# Redesigning a minibinder against a Cryptobacteroides lipocalin

The target is a lipocalin family protein from Cryptobacteroides.

Target sequence: MKRYVYSLFVLCMAGFLSACSEKSVVIDSPIVGEWHLETWMSETPEDFDVYISFRENGSFEMYQKVETPAFVRYEGSYSVSGSVVSGIYSDGMPWSTSYTFTLSDGNNSLTMVSDTPGAETGVYSRTTIPEDVLNSIGLKSLSVEDVPRFL

Starting binder sequence: NPDAEIVEIYLRSAAALAQFGDYPGAAATLRRAEREVGGRSPELRDSIRELLRLLEPLQRGERPPLSARFRFFRRGQEFYQQLRDELEAARARQ

Folding the sequences together gives this model.
Amino acid sequence: MKRYVYSLFVLCMAGFLSACSEKSVVIDSPIVGEWHLETWMSETPEDFDVYISFRENGSFEMYQKVETPAFVRYEGSYSVSGSVVSGIYSDGMPWSTSYTFTLSDGNNSLTMVSDTPGAETGVYSRTTIPEDVLNSIGLKSLSVEDVPRFL
Amino acid sequence: NPDAEIVEIYLRSAAALAQFGDYPGAAATLRRAEREVGGRSPELRDSIRELLRLLEPLQRGERPPLSARFRFFRRGQEFYQQLRDELEAARARQ
Repeated sequence: MKRYVYSLFVLCMAGFLSACSEKSVVIDSPIVGEWHLETWMSETPEDFDVYISFRENGSFEMYQKVETPAFVRYEGSYSVSGSVVSGIYSDGMPWSTSYTFTLSDGNNSLTMVSDTPGAETGVYSRTTIPEDVLNSIGLKSLSVEDVPRFL
Repeated sequence: NPDAEIVEIYLRSAAALAQFGDYPGAAATLRRAEREVGGRSPELRDSIRELLRLLEPLQRGERPPLSARFRFFRRGQEFYQQLRDELEAARARQ
């Protein structure tokens, strides 16, 4: 049962039933939506900025401006198990760790706490990601060396 | 493997100290880890030294830039996961 359940996502690639890639993953969680980082480690970020989009189909996009002149776009897939979210970037690199999340303020505030001893804590507000941030063309292909990914 | 377990304990302690803003305490903890394992494991020593380097600007008396704190915590988080992955892999082999 447990192994078969995990293998079910791999089976979605199988073409013999044509059910692969069709509604095999629908994230039913209040984490779905678009988010703007309001505080990190209890401080308002003054020298970096982050937006995250979590989609129902299990994909995410992240736009970060950390020691760069413009936003850098990352993307990949994520999953939710209870109150834990984890992900993998489209280049195959996993997020640095999983995060335990809490929704508050009528699901308009999201707190993500890293599942590591440092307990990196980000508080996000639900938002609509600005169009100029969404149109950060080429930034994903021009990733700045030495700048770590926010997740 | 015993060295990775030792460093994991030190790293957990240093991360907790850093979470509450005690950067000098975090650095002292990491220096103890370096002294204990650095002669046996160049890889662990180099990772500890990288964290110590990232801690240097955070040990000032003033409020450090948030991006400097981010770099330290991110590198610490990555190192912690590497240690966990190594220990899990070693356990799976036996």

Every structure here is a computed model, and every statement about binding is a prediction drawn from such models, not a measurement.

## Round 1: Q77→R

The Q77→R form of the binder is predicted to grip the target more tightly. Q77, on the binder's fourth helix, hydrogen-bonds to target S96, S114 and T116. Arginine keeps the bond to S96 and the packing against S96, T97 and T116, but trades the other bonds for ones to Y99 and the backbone of F150. It also forms a salt bridge with target E120. Greater reach and a positive charge probably suit this polar, acidic site. The substitution is kept, and this design becomes the running best.

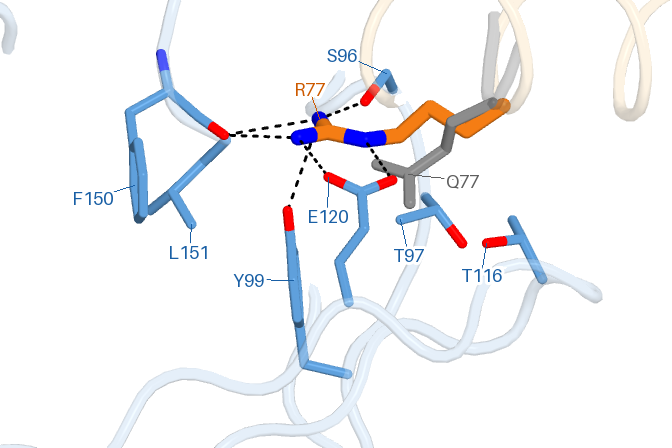
Q77→R among target S96, Y99, E120 and F150, with the old side chain gray, the new one orange and target residues blue. The close-ups each come from a single predicted structure, whose polar contacts are dashed; the text follows the consensus of the predictions, so the two can differ.

## Round 2: R63→K

Assuming the binder acquires R63→K, the complex is expected to be about as stable as before. In the running best, this loop arginine only grazes target E43, and lysine grazes E46 instead. Nearby, binder Q19 and Q81 gain contacts while F73 loses its packing on target G118. Either positive side chain seems adequate at this loosely engaged edge, and R63 stays.

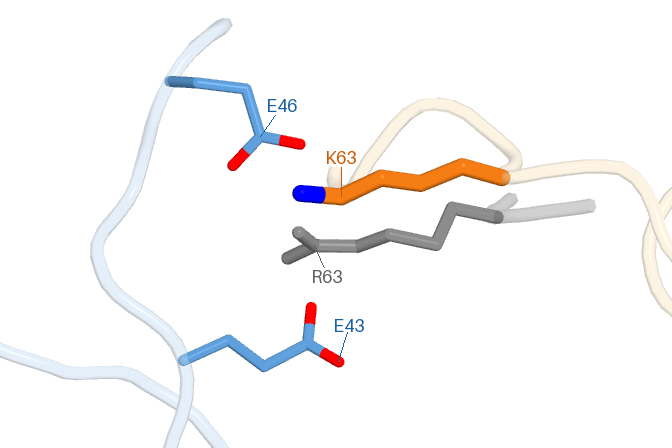
R63→K beside target E43 and E46.

## Round 3: S67→V, F73→Y, R77→L and Y80→A

Binding is modelled for S67→V, F73→Y, R77→L and Y80→A together, and it suffers badly. The variant finds no reliable placement on the target, so there are no new contacts to read. Valine lacks the hydroxyl that S67 offers target D47, leucine cannot form a salt bridge with E120, and alanine removes the ring lying against T116 and P117. Tyrosine adds a hydroxyl near target W40 and M41. The blame cannot be divided from this round, and none is kept.

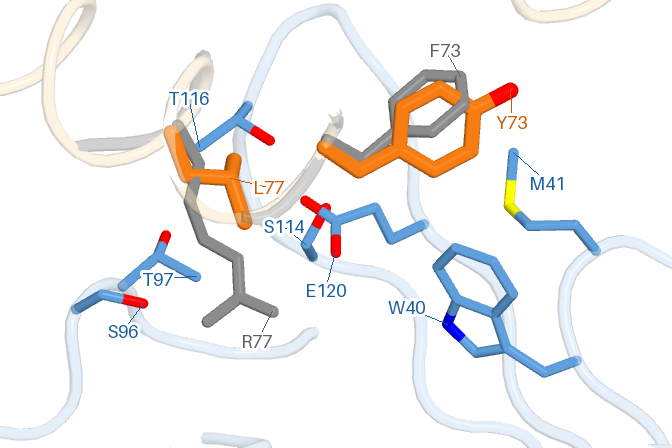
R77→L and F73→Y, laid onto the earlier pose, near target W40, M41, S96 and E120.

## Round 4: F73→R

The prediction for F73→R places it far below the running best. Binder F73 lies against target W40, M41, G118 and E120. Arginine still reaches W40, M41 and E120 and adds a hydrogen bond to the G118 backbone, but binder R77 loses its bond to target Y99. A flexible, charged chain is probably a poor replacement for a flat ring against tryptophan and methionine, even with a new hydrogen bond. F73 stays.

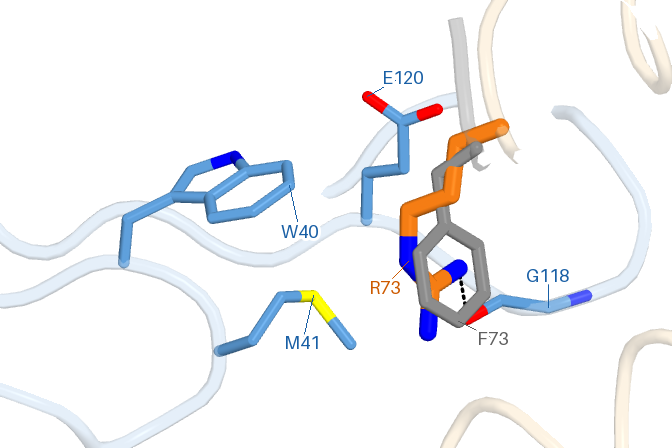
F73→R with target W40, M41, G118 and E120.

## Round 5: Q81→I

Q81→I appears, in the model, to have no real effect on binding. Q81, farther along the fourth helix, only brushes target S96. Isoleucine packs against T116, and binder L66 picks up a backbone hydrogen bond to target D47. Extra contacts need not add up to a better design, and the running best is unchanged.

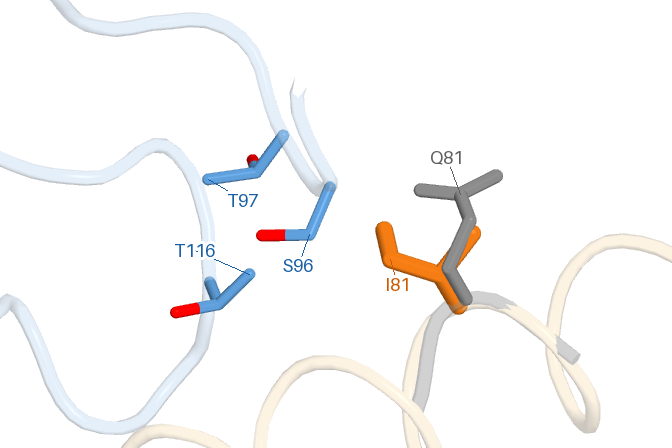
Q81→I near target S96, T97 and T116.

## Round 6: S67→V

The S67→V form of the binder is predicted to grip the target far less tightly. Binder S67 hydrogen-bonds to target D47 through both its backbone and its side chain, and rests against target E67. Valine keeps the backbone bond and packs on both acidic residues, but has no hydroxyl to offer. Crowding carboxylates with a branched, nonpolar group while removing their partner is the likely cost. This change alone could account for a large drop like that in round 3. Serine stays.

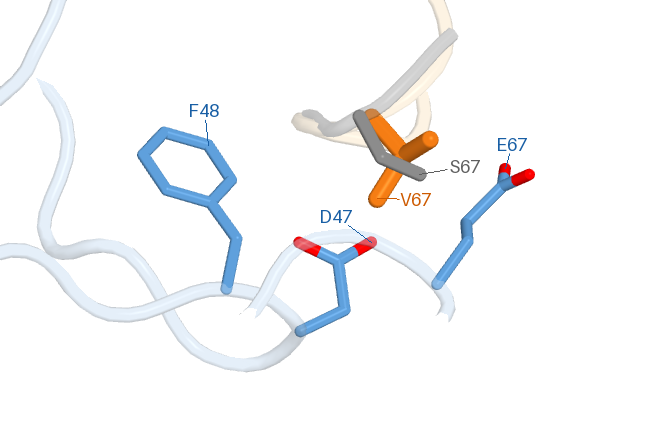
S67→V beside target D47, F48 and E67.

## Round 7: Q19→V, L66→E, S67→N and A68→K

With Q19→V, L66→E, S67→N and A68→K, the complex is expected to be much less stable. No dependable pose emerges. Binder Q19 and A68 had only marginal contacts, whereas L66 nestled among target W40, E43, P45 and F48. Glutamate there would bring a negative charge to a partly hydrophobic, partly acidic surface, and asparagine at 67 might disturb the bonding to target D47. Neither suspect is isolated, and the set is dropped.

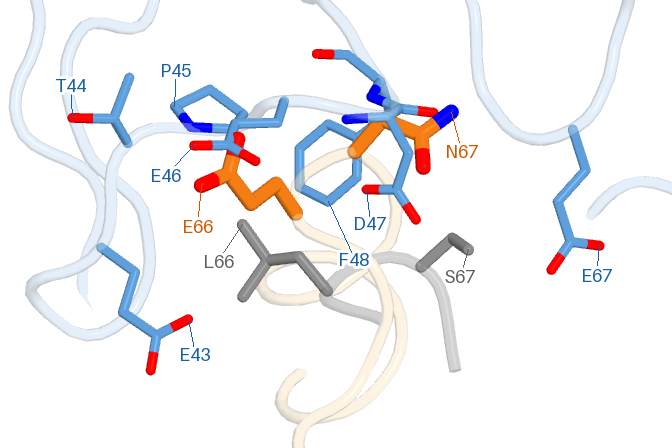
L66→E and S67→N, laid onto the earlier pose, near target E43, P45, D47 and F48.

## Round 8: S67→T, F70→L, F73→Y and Y80→H

Modelling S67→T, F70→L, F73→Y and Y80→H together shows a large loss of binding. Much of the interface nevertheless survives. Threonine preserves the hydrogen bonds to target D47 and adds packing on D47 and F48, while tyrosine at 73 touches the same residues as phenylalanine did. Leucine at 70 loses target P148, and histidine at 80 loses T116. The thinner packing may matter, but no single substitution can be blamed, and none is carried forward.

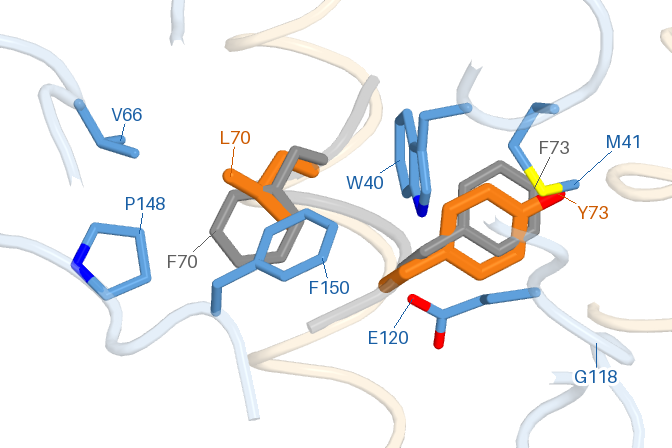
F70→L and F73→Y with target W40, M41, V66, P148 and F150.

## Round 9: F70→L

The computed result for F70→L alone places it below the running best. Binder F70 sits in a hydrophobic pocket formed by target W40, V66, P148 and F150. Leucine holds on to the others but loses V66. It is nonpolar too, so the likely shortfall is size and shape. The drop is smaller than in round 8, suggesting that the other substitutions there also contributed. F70 stays.

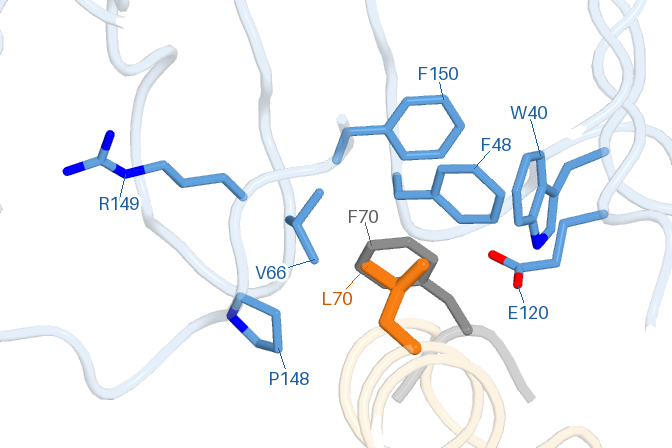
F70→L among target W40, V66, P148 and F150.

## Round 10: Y80→F

Y80→F appears to leave predicted binding about where it was. Both rings pack against target T116 and P117, and binder Q19 gains contact with target G118. The tyrosine hydroxyl makes no hydrogen bond to the target, which may explain why removing it matters so little. With nothing gained, Y80 is retained.

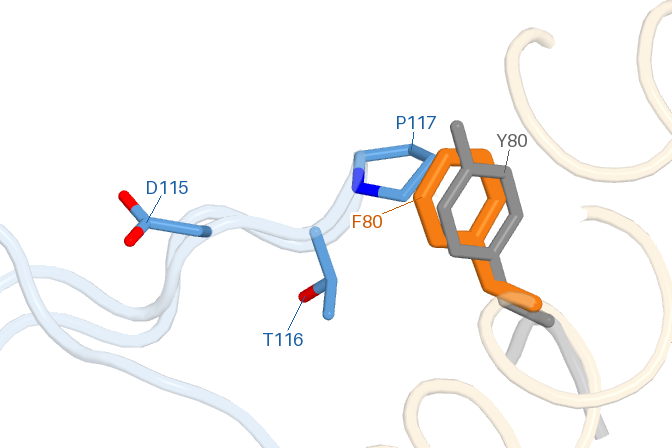
Y80→F beside target T116 and P117.

## Round 11: R12→H, F70→Y, R71→E and R77→Q

The binder carrying R12→H, F70→Y, R71→E and R77→Q is predicted to grip the target far less tightly. The model cannot settle on a pose. Glutamine at 77 undoes the gain of round 1, and glutamate at 71 reverses a charge that paired with target E67. Tyrosine brings a hydroxyl to the hydrophobic pocket at 70, while histidine shortens the side chain lying on target P117. Their separate effects are unresolved here, and all are discarded.

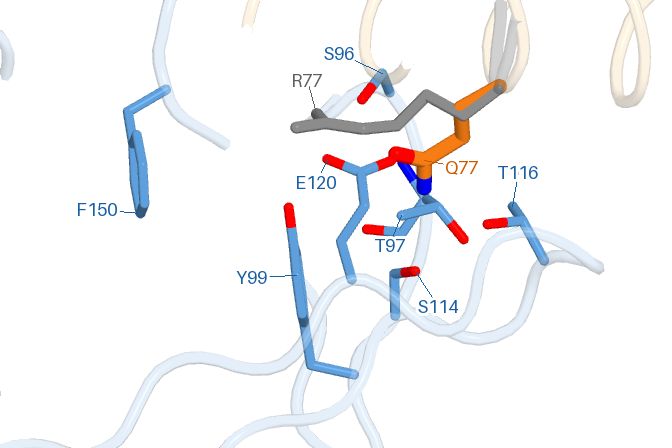
R77→Q, laid onto the earlier pose, near target S96, Y99, E120 and F150.

## Round 12: R63→F, S67→E, F70→L and R71→H

If the binder takes on R63→F, S67→E, F70→L and R71→H, the complex is expected to be far less stable. Again there is no trustworthy pose. F70→L already carries a predicted cost. Beyond that, the variant replaces the arginines at 63 and 71 with largely uncharged rings and puts a glutamate beside target D47 and E67. A poorer charge match to this acidic surface is plausible but not isolated. The running best stands.

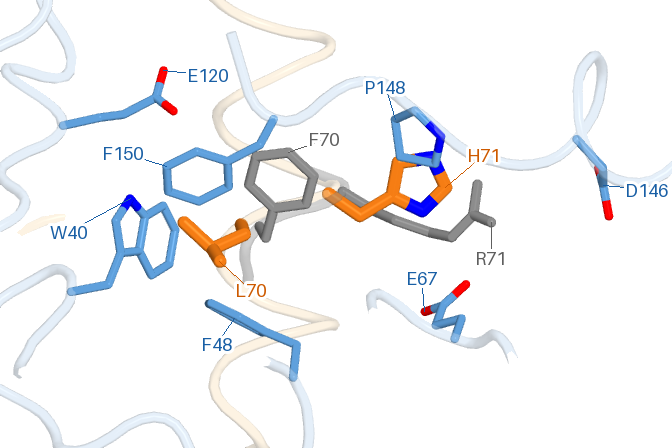
F70→L and R71→H, laid onto the earlier pose, near target W40, E67, D146 and P148.

## Round 13: R71→E

Binding is modelled for R71→E by itself, and it falls sharply. Binder R71 forms a salt bridge with target E67, hydrogen-bonds to the D146 backbone and packs on P148. With glutamate, no convincing complex is found. The likely reason is that an attraction becomes a repulsion, while a hydrogen-bond donor is also lost. This reversal could by itself explain the result in round 11. R71 stays.

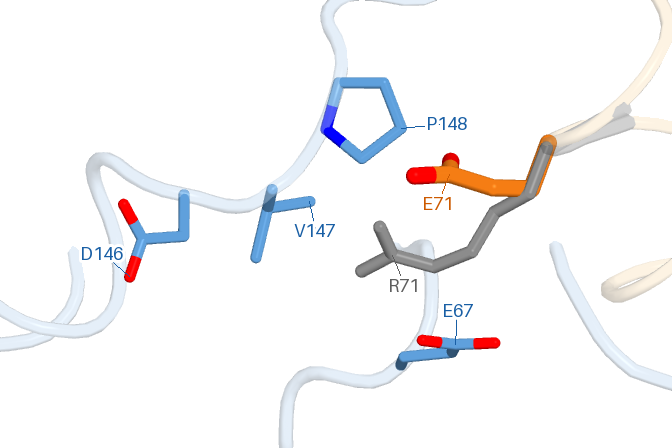
R71→E near target E67, D146 and P148.

## Round 14: F70→I

The prediction for F70→I puts it far below the running best. Isoleucine keeps target W40 and touches F48, but loses V66, P148 and F150. Binder L66 also comes away from target W40. Like leucine, isoleucine seems unable to span the pocket as the ring does, and its branch close to the backbone may make the fit worse still. Phenylalanine is retained.

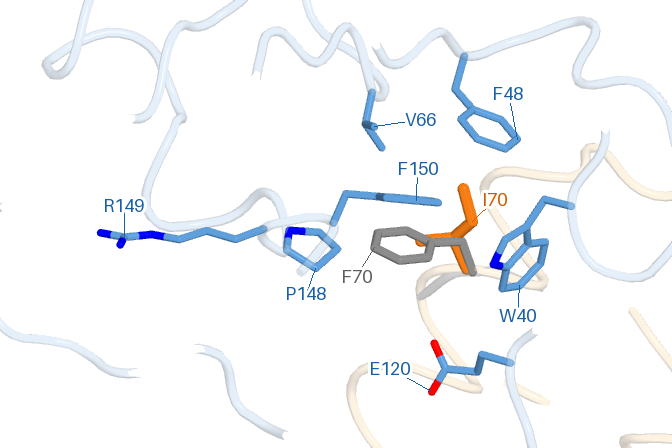
F70→I with target W40, F48, V66, P148 and F150.

## Round 15: A15→M

A15→M appears to improve predicted binding. A15, on the binder's first helix, packs against target P117. Methionine does the same, and binder Q19 gains packing on target G118. That Q19 contact also arose in rounds 2 and 10 without benefit, so it is a weak explanation. More plausibly, the longer nonpolar side chain covers the proline more fully. M15 joins R77 in the new running best.

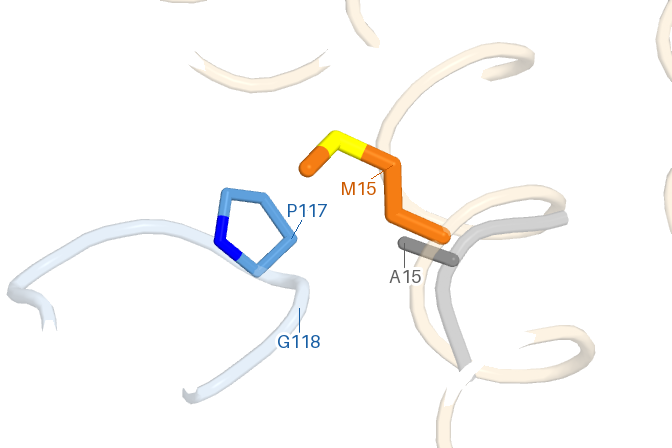
A15→M beside target P117 and G118.

## Round 16: R12→L

The R12→L form of the binder is predicted to grip the target less tightly. Position 12 lies about a helical turn from M15, and both arginine and leucine pack against target P117. The contacts therefore do not explain the loss. Arginine's positive charge may help against an acidic target, though it forms no salt bridge with it. R12 stays.

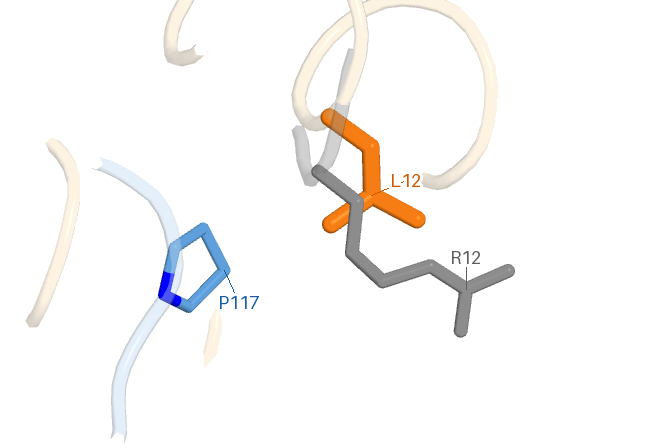
R12→L beside target P117.

## Round 17: A16→I, Q19→H, R69→L and Q81→R

Assuming the binder acquires A16→I, Q19→H, R69→L and Q81→R, the complex is expected to be more stable. On the first helix, I16 reaches target P117, where alanine had no lasting contact. H19 extends glutamine's packing on target G118 to M41 and A119, and hydrogen-bonds to the G118 and A119 backbone. On the fourth helix, L69 gives up the salt bridge to target E43 but keeps W40 and adds M41. R81 only skims target S96. Fuller coverage of these loops probably helps, though no substitution can be credited alone. All four enter the running best.

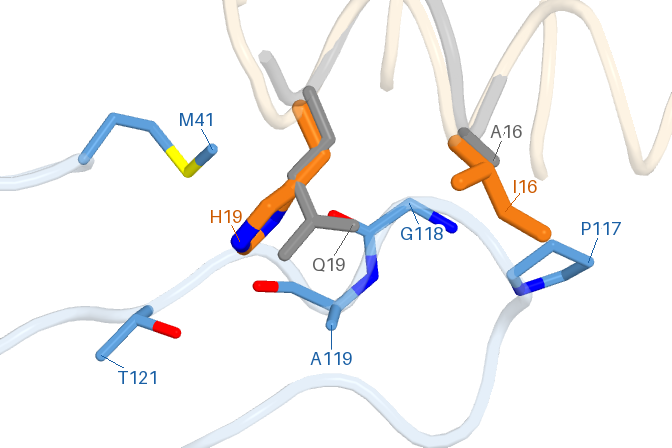
Q19→H and A16→I with target M41, P117, G118 and A119.

## Round 18: F70→L

Binding is modelled for F70→L in this updated binder, and it is greatly weakened. F70 still lies among target W40, V66, P148 and F150, whereas the leucine variant has no reliable pose. The penalty is larger than in round 9, for reasons the contacts do not reveal. The added contacts elsewhere do not seem to make the ring dispensable, and F70 stays.

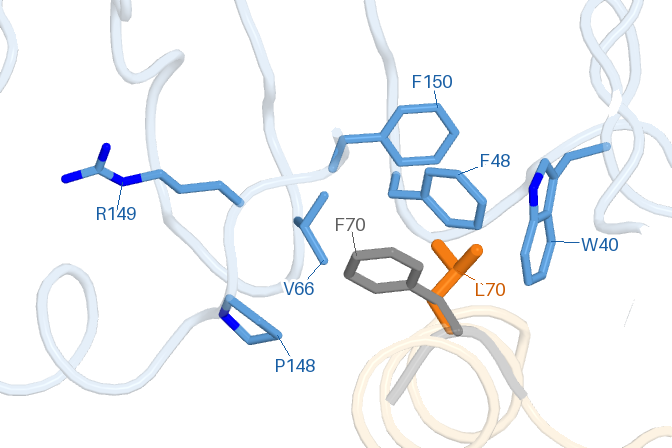
F70→L, laid onto the earlier pose, near target W40, V66, P148 and F150.

## The final design and what the target favors

The best design overall comes from round 17 and carries A15→M, A16→I, Q19→H, R69→L, Q77→R and Q81→R. It is predicted to bind far better than the starting binder, with a confidently modelled interface.

Final binder sequence: NPDAEIVEIYLRSAMILAHFGDYPGAAATLRRAEREVGGRSPELRDSIRELLRLLEPLQRGERPPLSALFRFFRRGREFYRQLRDELEAARARQ

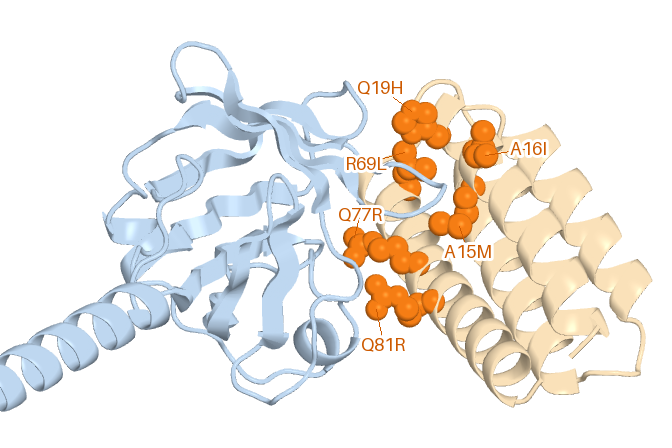
The whole final complex, with the target pale blue, the binder pale orange and the side chains that differ from the start as orange spheres.

The predictions favor a hydrophobic center on the binder's fourth helix. Phenylalanine at 70 fills the pocket of target W40, V66, P148 and F150, and phenylalanine at 73 covers W40 and M41. Leucines at 66 and 69 flank them, although neither was tested alone.

Around that center, the models favor partners for the target's acidic residues: serine at 67 for D47, arginine at 71 for E67 and arginine at 77 for E120. Binder R74, never varied, contacts target P148 and the R149 backbone.

On the first helix, they favor covering the target loop from P117 to A119. Arginine at 12 and methionine at 15 have individual support, while isoleucine at 16 and histidine at 19 are supported only as part of a group. The edges look more tolerant, accepting lysine at 63, phenylalanine at 80 or isoleucine at 81 with little predicted change.

The predictions argue against leucine or isoleucine at 70, arginine at 73, valine at 67, leucine at 12 and a negative charge at 71.